A nanobody against the Spo0A C-terminal domain

The starting design was a nanobody (VHH) of 120 residues, modelled with all three of its binding loops against a mostly helical face of its target, a sporulation initiation factor Spo0A C-terminal domain-containing protein from Eubacteriales.

Target sequence: MAKEETKLVLFLKSIGISGRYKGFYYLKEAVFLVLQDEHCLCKVQENIYRPIAERNHVSLSSVARAIRTVCLTASTNETQLRKFFPNYSFHGTLYPKELIELAADYVRYH

Starting design: QLQLQESGPGLVKPSETLSLTCTVSGGSIKEKFYYWGWIRQPPGKGLEWIGHIASSGLADYNPSLENRVTISVDTSKNQFSLKLSSVTAADTAVYYCARLEFGSDYFDHRGQGTLVTVSS

Co-folded model of the target and the binder:
Amino acid sequence: MAKEETKLVLFLKSIGISGRYKGFYYLKEAVFLVLQDEHCLCKVQENIYRPIAERNHVSLSSVARAIRTVCLTASTNETQLRKFFPNYSFHGTLYPKELIELAADYVRYH
Amino acid sequence: QLQLQESGPGLVKPSETLSLTCTVSGGSIKEKFYYWGWIRQPPGKGLEWIGHIASSGLADYNPSLENRVTISVDTSKNQFSLKLSSVTAADTAVYYCARLEFGSDYFDHRGQGTLVTVSS
Repeated sequence: MAKEETKLVLFLKSIGISGRYKGFYYLKEAVFLVLQDEHCLCKVQENIYRPIAERNHVSLSSVARAIRTVCLTASTNETQLRKFFPNYSFHGTLYPKELIELAADYVRYH
Repeated sequence: QLQLQESGPGLVKPSETLSLTCTVSGGSIKEKFYYWGWIRQPPGKGLEWIGHIASSGLADYNPSLENRVTISVDTSKNQFSLKLSSVTAADTAVYYCARLEFGSDYFDHRGQGTLVTVSS
């Protein structure tokens, strides 16, 4: 398993996102896409969710729902998120775009 | 159909840098969900993973080689490269470039390989 993938797995687990969630696997794929091209974040459904849905032979709505579920889980771990991103302004529930971007930033800079 | 082709000198002098290029055809190095890697097989021995790189430049290396190895990607040329510095006779091997799918432990495509001999 690639070093960046290992780092991402440890980060996700620390904020409550584990392999029991389908969104765990989709979120890893989403972060990998953003690490290759940050402009994917401009149109999350077309540039991130659709490629993941096609790769995994599932609907786009299934990918979106699974990632939203893990965003809710991550939102309950705000204290841990603030440790990783002390200068980031958290305003309640994380949206999928925010979680994907923060996870990508973690892999790049930690 | 995807093809990977190694190119570079087949003979390298001790203490110099081994430099190889892999040209990707029939597909794009920017294709989603893939890493691009190097493996080698010394004579009479098994395959050894050297490292791999994503099209973004994010790389991971075999810890036993990481002090001497650099893998680079040039998306505009659809190529990636290997540089291995300070070579010795122990670095004599057949070198293969390969593609690894994200989340997989196995390369799904591999070049034919190129023999590199380290000799005076």

Every structure and binding outcome here came from computation, and none was measured. Residues are numbered sequentially along each chain, not by an antibody scheme.

In CDR1, the binder's Phe33 lay against the target's Glu29, Leu33, Pro51, Ile52 and Arg55, while binder Tyr35 met target Ala2 and Phe32. CDR2 spanned the target's N-terminal residues and its Phe32, Leu35 and Gln36. In CDR3, Glu101 paired with target Arg55, and the neighbouring Phe102 rested on the target's helices. Each variant was made from the best design so far, called the template, and compared with it.

Consider tyrosine 35 to asparagine, in CDR1. Relative to the template, predicted affinity was lowered. The tyrosine had touched target Ala2 and Phe32, and the variant could not be placed reliably. A short polar amide probably could not cover this nonpolar surface as the ring had.

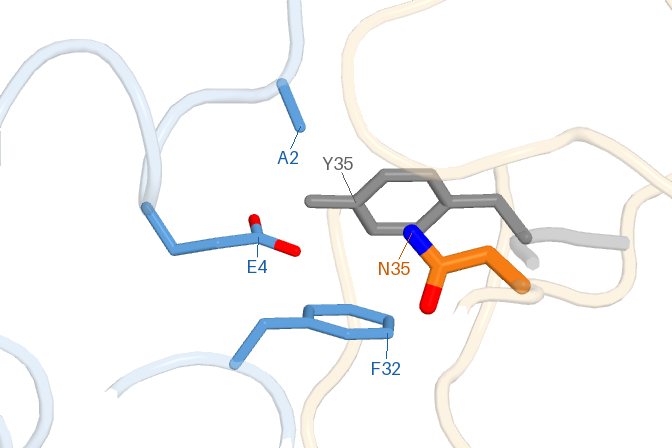
Tyrosine 35 to asparagine near target Ala2, Glu4 and Phe32, with the old side chain gray, the new one orange and the target's residues blue. In every panel, a dashed line is a polar contact in that particular model; the description keeps to bonds found in a majority of the models.

After mutation of phenylalanine 33 to tyrosine, the binder was predicted to hold the target more loosely than the template did. No dependable model of the new contacts emerged. The original ring lay among target Leu33, Pro51 and Ile52, where an added hydroxyl may have lacked room or a hydrogen-bonding partner.

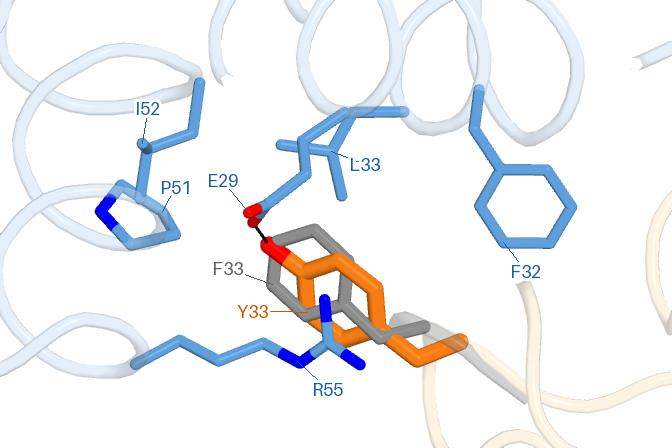
Phenylalanine 33 to tyrosine, with target Leu33, Pro51, Ile52 and Arg55.

Changing aspartate 60 to tyrosine, in CDR2, gave a weaker predicted binder. The aspartate had touched target Lys3 and hydrogen-bonded to its backbone, although it also sat near the like charge of target Glu4. The variant's placement was uncertain, but losing the hold on Lys3 may have cost more than relieving the repulsion gained.

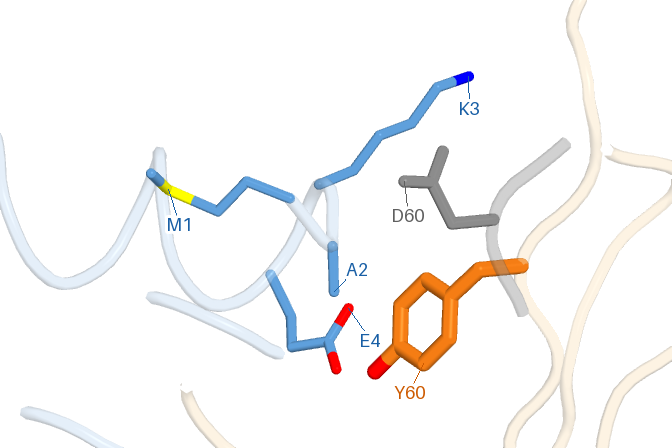
Aspartate 60 to tyrosine, with target Met1, Ala2, Lys3 and Glu4.

The phenylalanine 33 to arginine variant showed greatly reduced predicted binding. It had no trustworthy bound structure. In the template's arrangement, arginine would have brought a charge into a largely hydrophobic patch, beside the positive Arg55 of the target. Together with the tyrosine result, this suggested a site suited to a plain nonpolar ring.

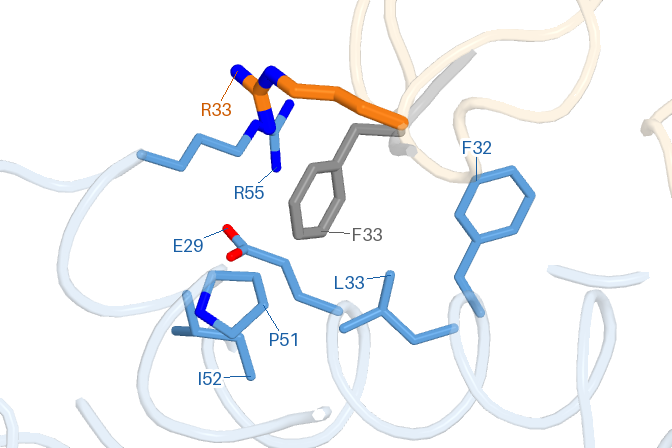
Phenylalanine 33 to arginine, laid onto the template's pose, with target Glu29, Leu33, Pro51, Ile52 and Arg55.

For glutamate 101 to arginine, in CDR3, the prediction was much weaker binding. The glutamate had formed a salt bridge with target Arg55. Where the arginine would sit was unclear, but reversing the charge presumably turned an attraction into a repulsion.

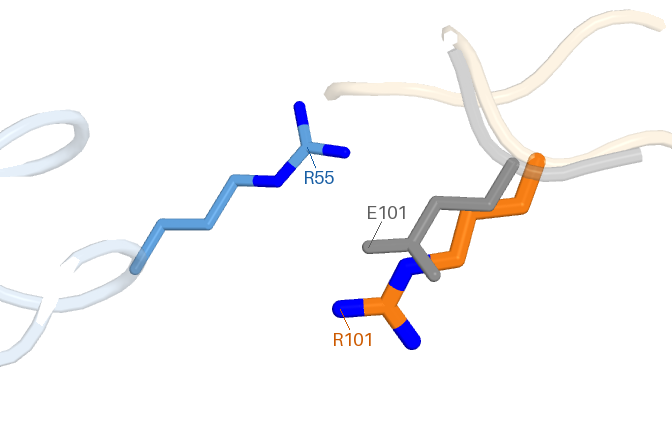
Glutamate 101 to arginine, with target Arg55.

The serine 56 to glycine variant gained predicted affinity. In CDR2, the serine had rested against target Gln36, whereas the glycine made a backbone-to-backbone hydrogen bond with it. Binder Ser55 lost its hydrogen bond to that glutamine, but binder Phe33 gained one through its backbone and also reached target Phe32, while binder His52 bonded to target Glu4. Having no side chain, glycine can adopt backbone angles that other residues resist, which may have let the loop settle closer. This variant became the template.

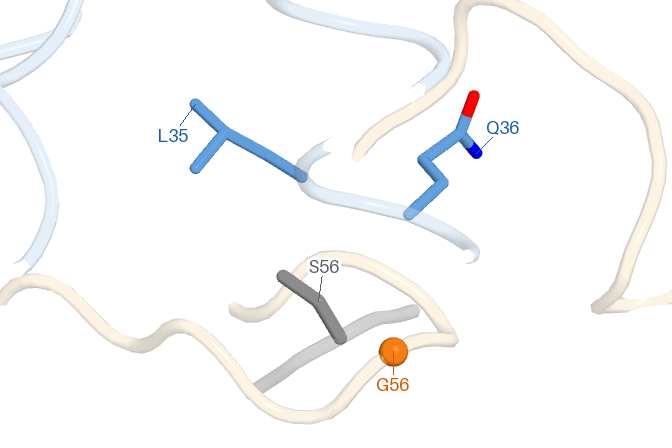
Serine 56 to glycine, with target Leu35 and Gln36.

Consider phenylalanine 102 to proline, in CDR3. Computed affinity fell far below the template's. The phenylalanine had contacted target Glu5, Lys28, Glu29 and Phe32, with its backbone hydrogen-bonded to target Arg55. The variant gave no reliable arrangement, but proline removes the aromatic surface and constrains the backbone, and either could have mattered.

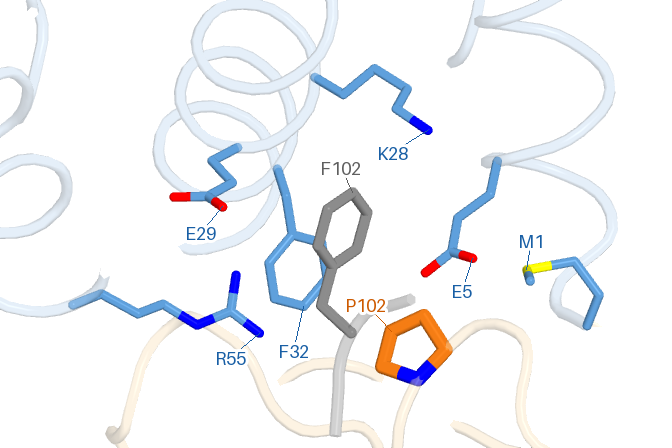
Phenylalanine 102 to proline, laid onto the template's pose, with target Glu5, Lys28, Glu29, Phe32 and Arg55.

After aspartate 60 to tyrosine was made again, now alongside Gly56, the modelled binder held on far more loosely than the template. The tyrosine lay against target Ala2 and Glu4 and gave up the aspartate's contacts with target Lys3. The binder's Tyr35 and His52 lost touch with Ala2, and its Phe33 lost the backbone bond to target Gln36. The bulky ring seemed to disturb its neighbours as well as remove an anchor.

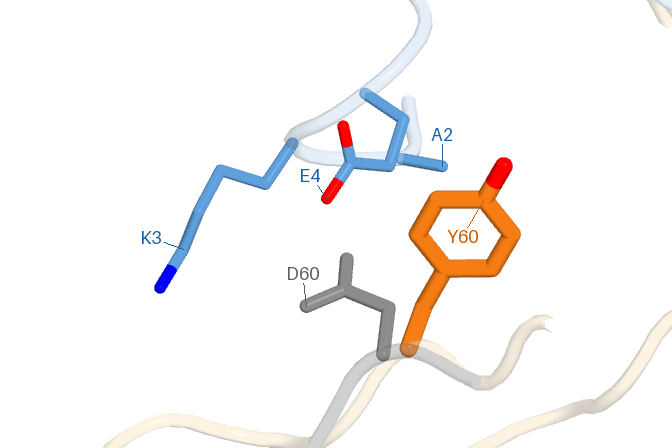
Aspartate 60 to tyrosine, with target Ala2, Lys3 and Glu4.

Swapping serine 104 to tyrosine, in CDR3, left a binder expected to be weaker. The serine had only grazed target Met1, and the tyrosine did little more at target Arg55. Elsewhere, binder Ala54 and Ser55 gained contacts with target Gln36, but binder Phe33 lost its bond to Gln36 and its contact with target Ile52, and binder His52 lost its bond to target Glu4. The ring may have shifted the interface while adding little itself.

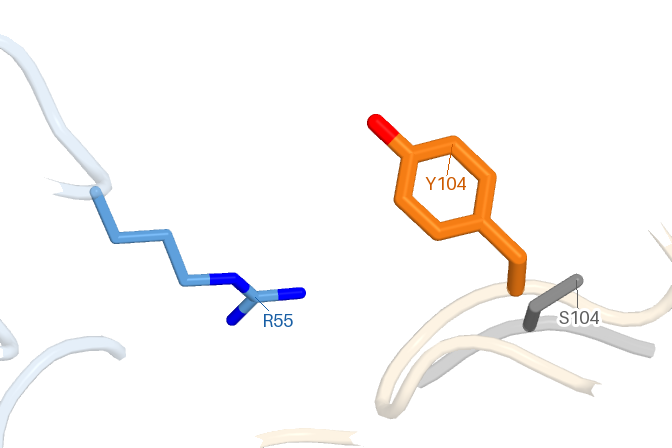
Serine 104 to tyrosine, with target Arg55.

The tyrosine 35 to arginine variant showed reduced computed binding. In this template the tyrosine touched target Ala2, Glu4 and Phe32 and hydrogen-bonded to target Glu5. Arginine kept the Phe32 contact and formed a salt bridge with Glu4, but binder His52 lost its hold on Ala2 and Glu4, and binder Phe33 came away from Phe32. The new salt bridge apparently did not repay what it displaced.

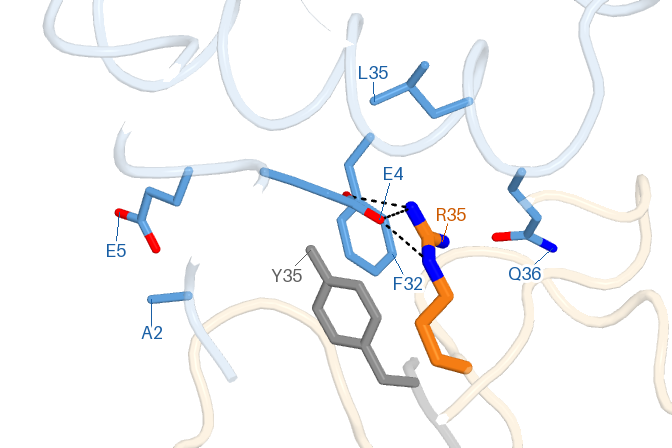
Tyrosine 35 to arginine, with target Ala2, Glu4, Glu5 and Phe32.

With phenylalanine 102 to tryptophan, the prediction was a large drop in binding. The tryptophan kept the contacts with target Lys28, Glu29 and Phe32 and the backbone bond to target Arg55, but no longer met target Glu5. Binder Phe33 lost target Ile52, and binder Tyr35 and His52 lost target Ala2. Being aromatic was not enough here, perhaps because the larger ring wedged the surfaces apart.

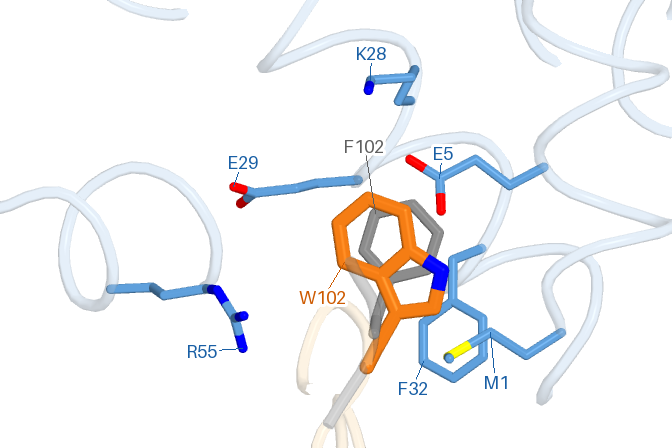
Phenylalanine 102 to tryptophan, with target Glu5, Lys28, Glu29, Phe32 and Arg55.

The leucine 100 to lysine variant gained modelled affinity. Neither residue at this CDR3 position made a consistent contact with the target. The adjacent Glu101 gained close contact with target Arg55, while binder Phe33 lost its links to target Phe32 and Gln36, and binder His52 its bond to target Glu4. These contacts did not explain the gain. Lys100 joined Gly56 in the template.

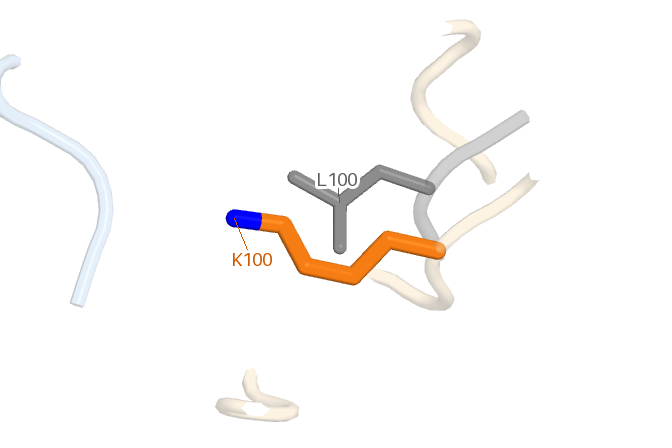
Leucine 100 to lysine, with no target residue close enough to be drawn.

Consider alanine 54 to leucine, in CDR2. Predicted affinity rose far above the template's. Alanine had reached only target Phe32, whereas leucine also reached target Leu35, probably filling hydrophobic space that a methyl group left open. The backbones of binder Glu31 and Phe33 gained hydrogen bonds to target Gln36, and binder His52 regained its bond to target Glu4, although binder Asp60 lost its bond to the backbone of target Lys3. Leu54 was carried forward.

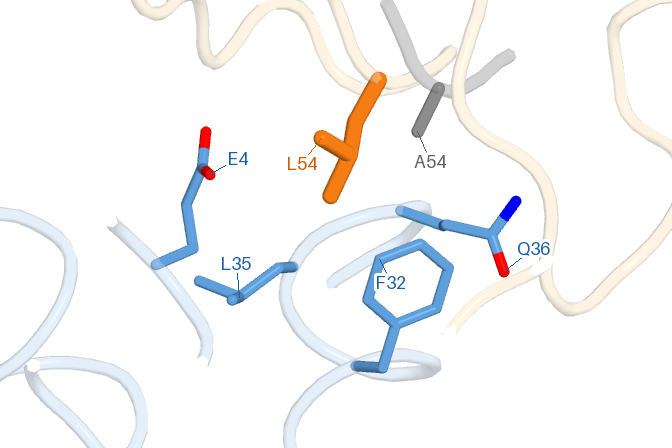
Alanine 54 to leucine, with target Glu4, Phe32, Leu35 and Gln36.

After serine 55 to glutamate, in CDR2, the binder was expected to grip more loosely than the template. The serine had just brushed target Gln36, and the glutamate hydrogen-bonded to it, so the contacts alone did not account for the loss. One possibility was that partly removing a charged group from water cost more than the bond returned.

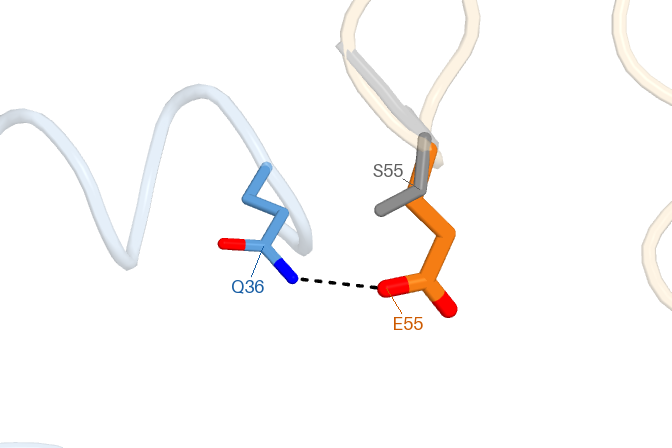
Serine 55 to glutamate, with target Gln36.

Changing glycine 56 to tyrosine produced a far weaker predicted binder. The ring lay against target Gln36 and Asp37, but the backbone-to-backbone bond with Gln36 was gone. New hydrogen bonds from the backbone of binder Tyr34 to Gln36, and from binder Asp105 to the backbone of target Met1, did not compensate. As with serine, a side chain here appeared to hinder the close approach of the loop.

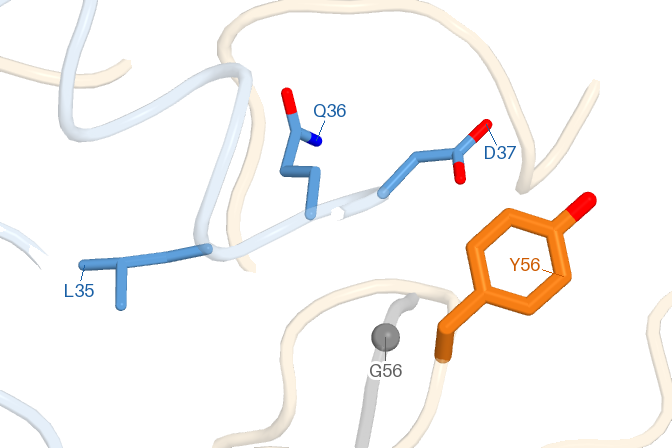
Glycine 56 to tyrosine, with target Leu35, Gln36 and Asp37.

The aspartate 60 to isoleucine variant showed reduced binding in the prediction. In this template the aspartate formed a salt bridge with target Lys3. Isoleucine touched target Lys3 and Glu4, and binder Tyr35 gained contact with Glu4, but the charge pair was lost. As with tyrosine, nonpolar contact seemed a poor substitute for a polar link to Lys3.

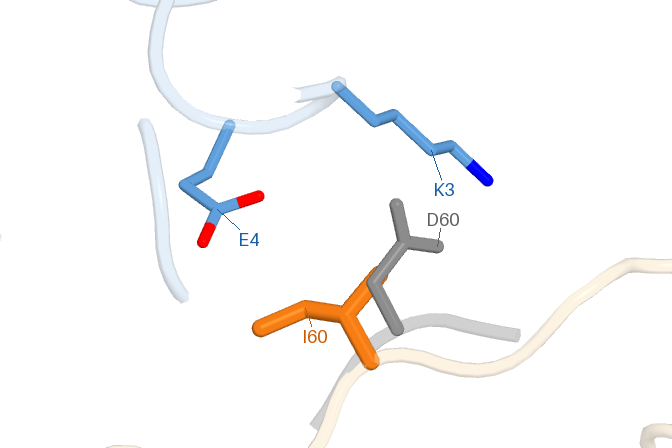
Aspartate 60 to isoleucine, with target Lys3 and Glu4.

For leucine 54 to isoleucine, the prediction was essentially unchanged binding. Isoleucine kept the contacts with target Phe32 and Leu35 and added target Gln36. Binder Asp60 regained its bond to the backbone of target Lys3, while binder Tyr35 lost its close packing with target Glu5. The site appeared to accept either branched side chain of this size, and the template kept leucine.

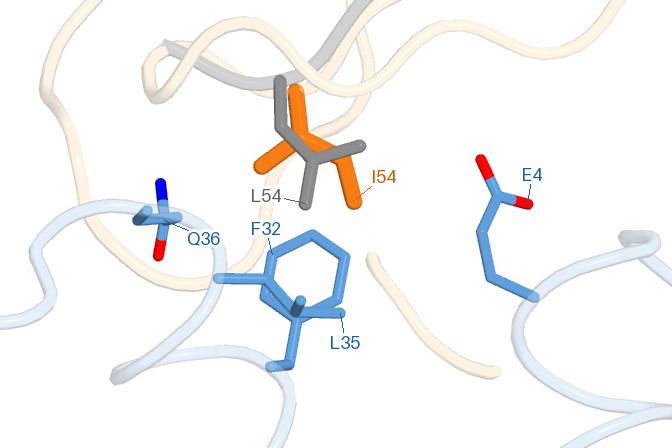
Leucine 54 to isoleucine, with target Glu4, Phe32, Leu35 and Gln36.

The best design overall carried serine 56 to glycine, leucine 100 to lysine and alanine 54 to leucine. It was predicted to bind far better than the starting design, and its interface was modelled with confidence.

Final design: QLQLQESGPGLVKPSETLSLTCTVSGGSIKEKFYYWGWIRQPPGKGLEWIGHILSGGLADYNPSLENRVTISVDTSKNQFSLKLSSVTAADTAVYYCARKEFGSDYFDHRGQGTLVTVSS

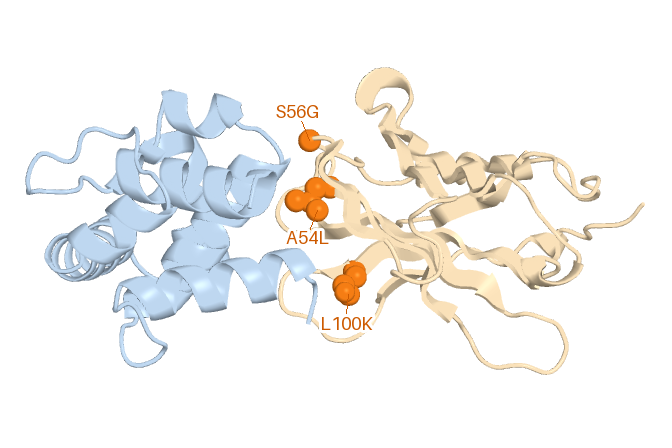
The whole final complex, with the target pale blue, the binder pale orange and the side chains that differ from the start as orange spheres.

The predictions favored a binder built around a closely fitted aromatic core: Phe33 against target Leu33 and Pro51, Tyr35 against target Ala2 and Phe32 with a hydrogen bond to Glu5, and Phe102 against target Glu5, Lys28, Glu29 and Phe32. Around it they favored acidic side chains at binder positions 60 and 101, facing target Lys3 and Arg55. In CDR2 they favored leucine or isoleucine at 54 to cover target Phe32 and Leu35, and glycine at 56 to meet the backbone of target Gln36. Lysine was preferred to leucine at binder position 100, for no clear structural reason.

On the binder, the predictions argued against added polarity at 33, asparagine or arginine at 35, proline or a larger ring at 102, and giving up either acidic anchor. They also disfavored glutamate at 55 and tyrosine at 56 or 104, where small residues did better even though the larger ones brought new contacts.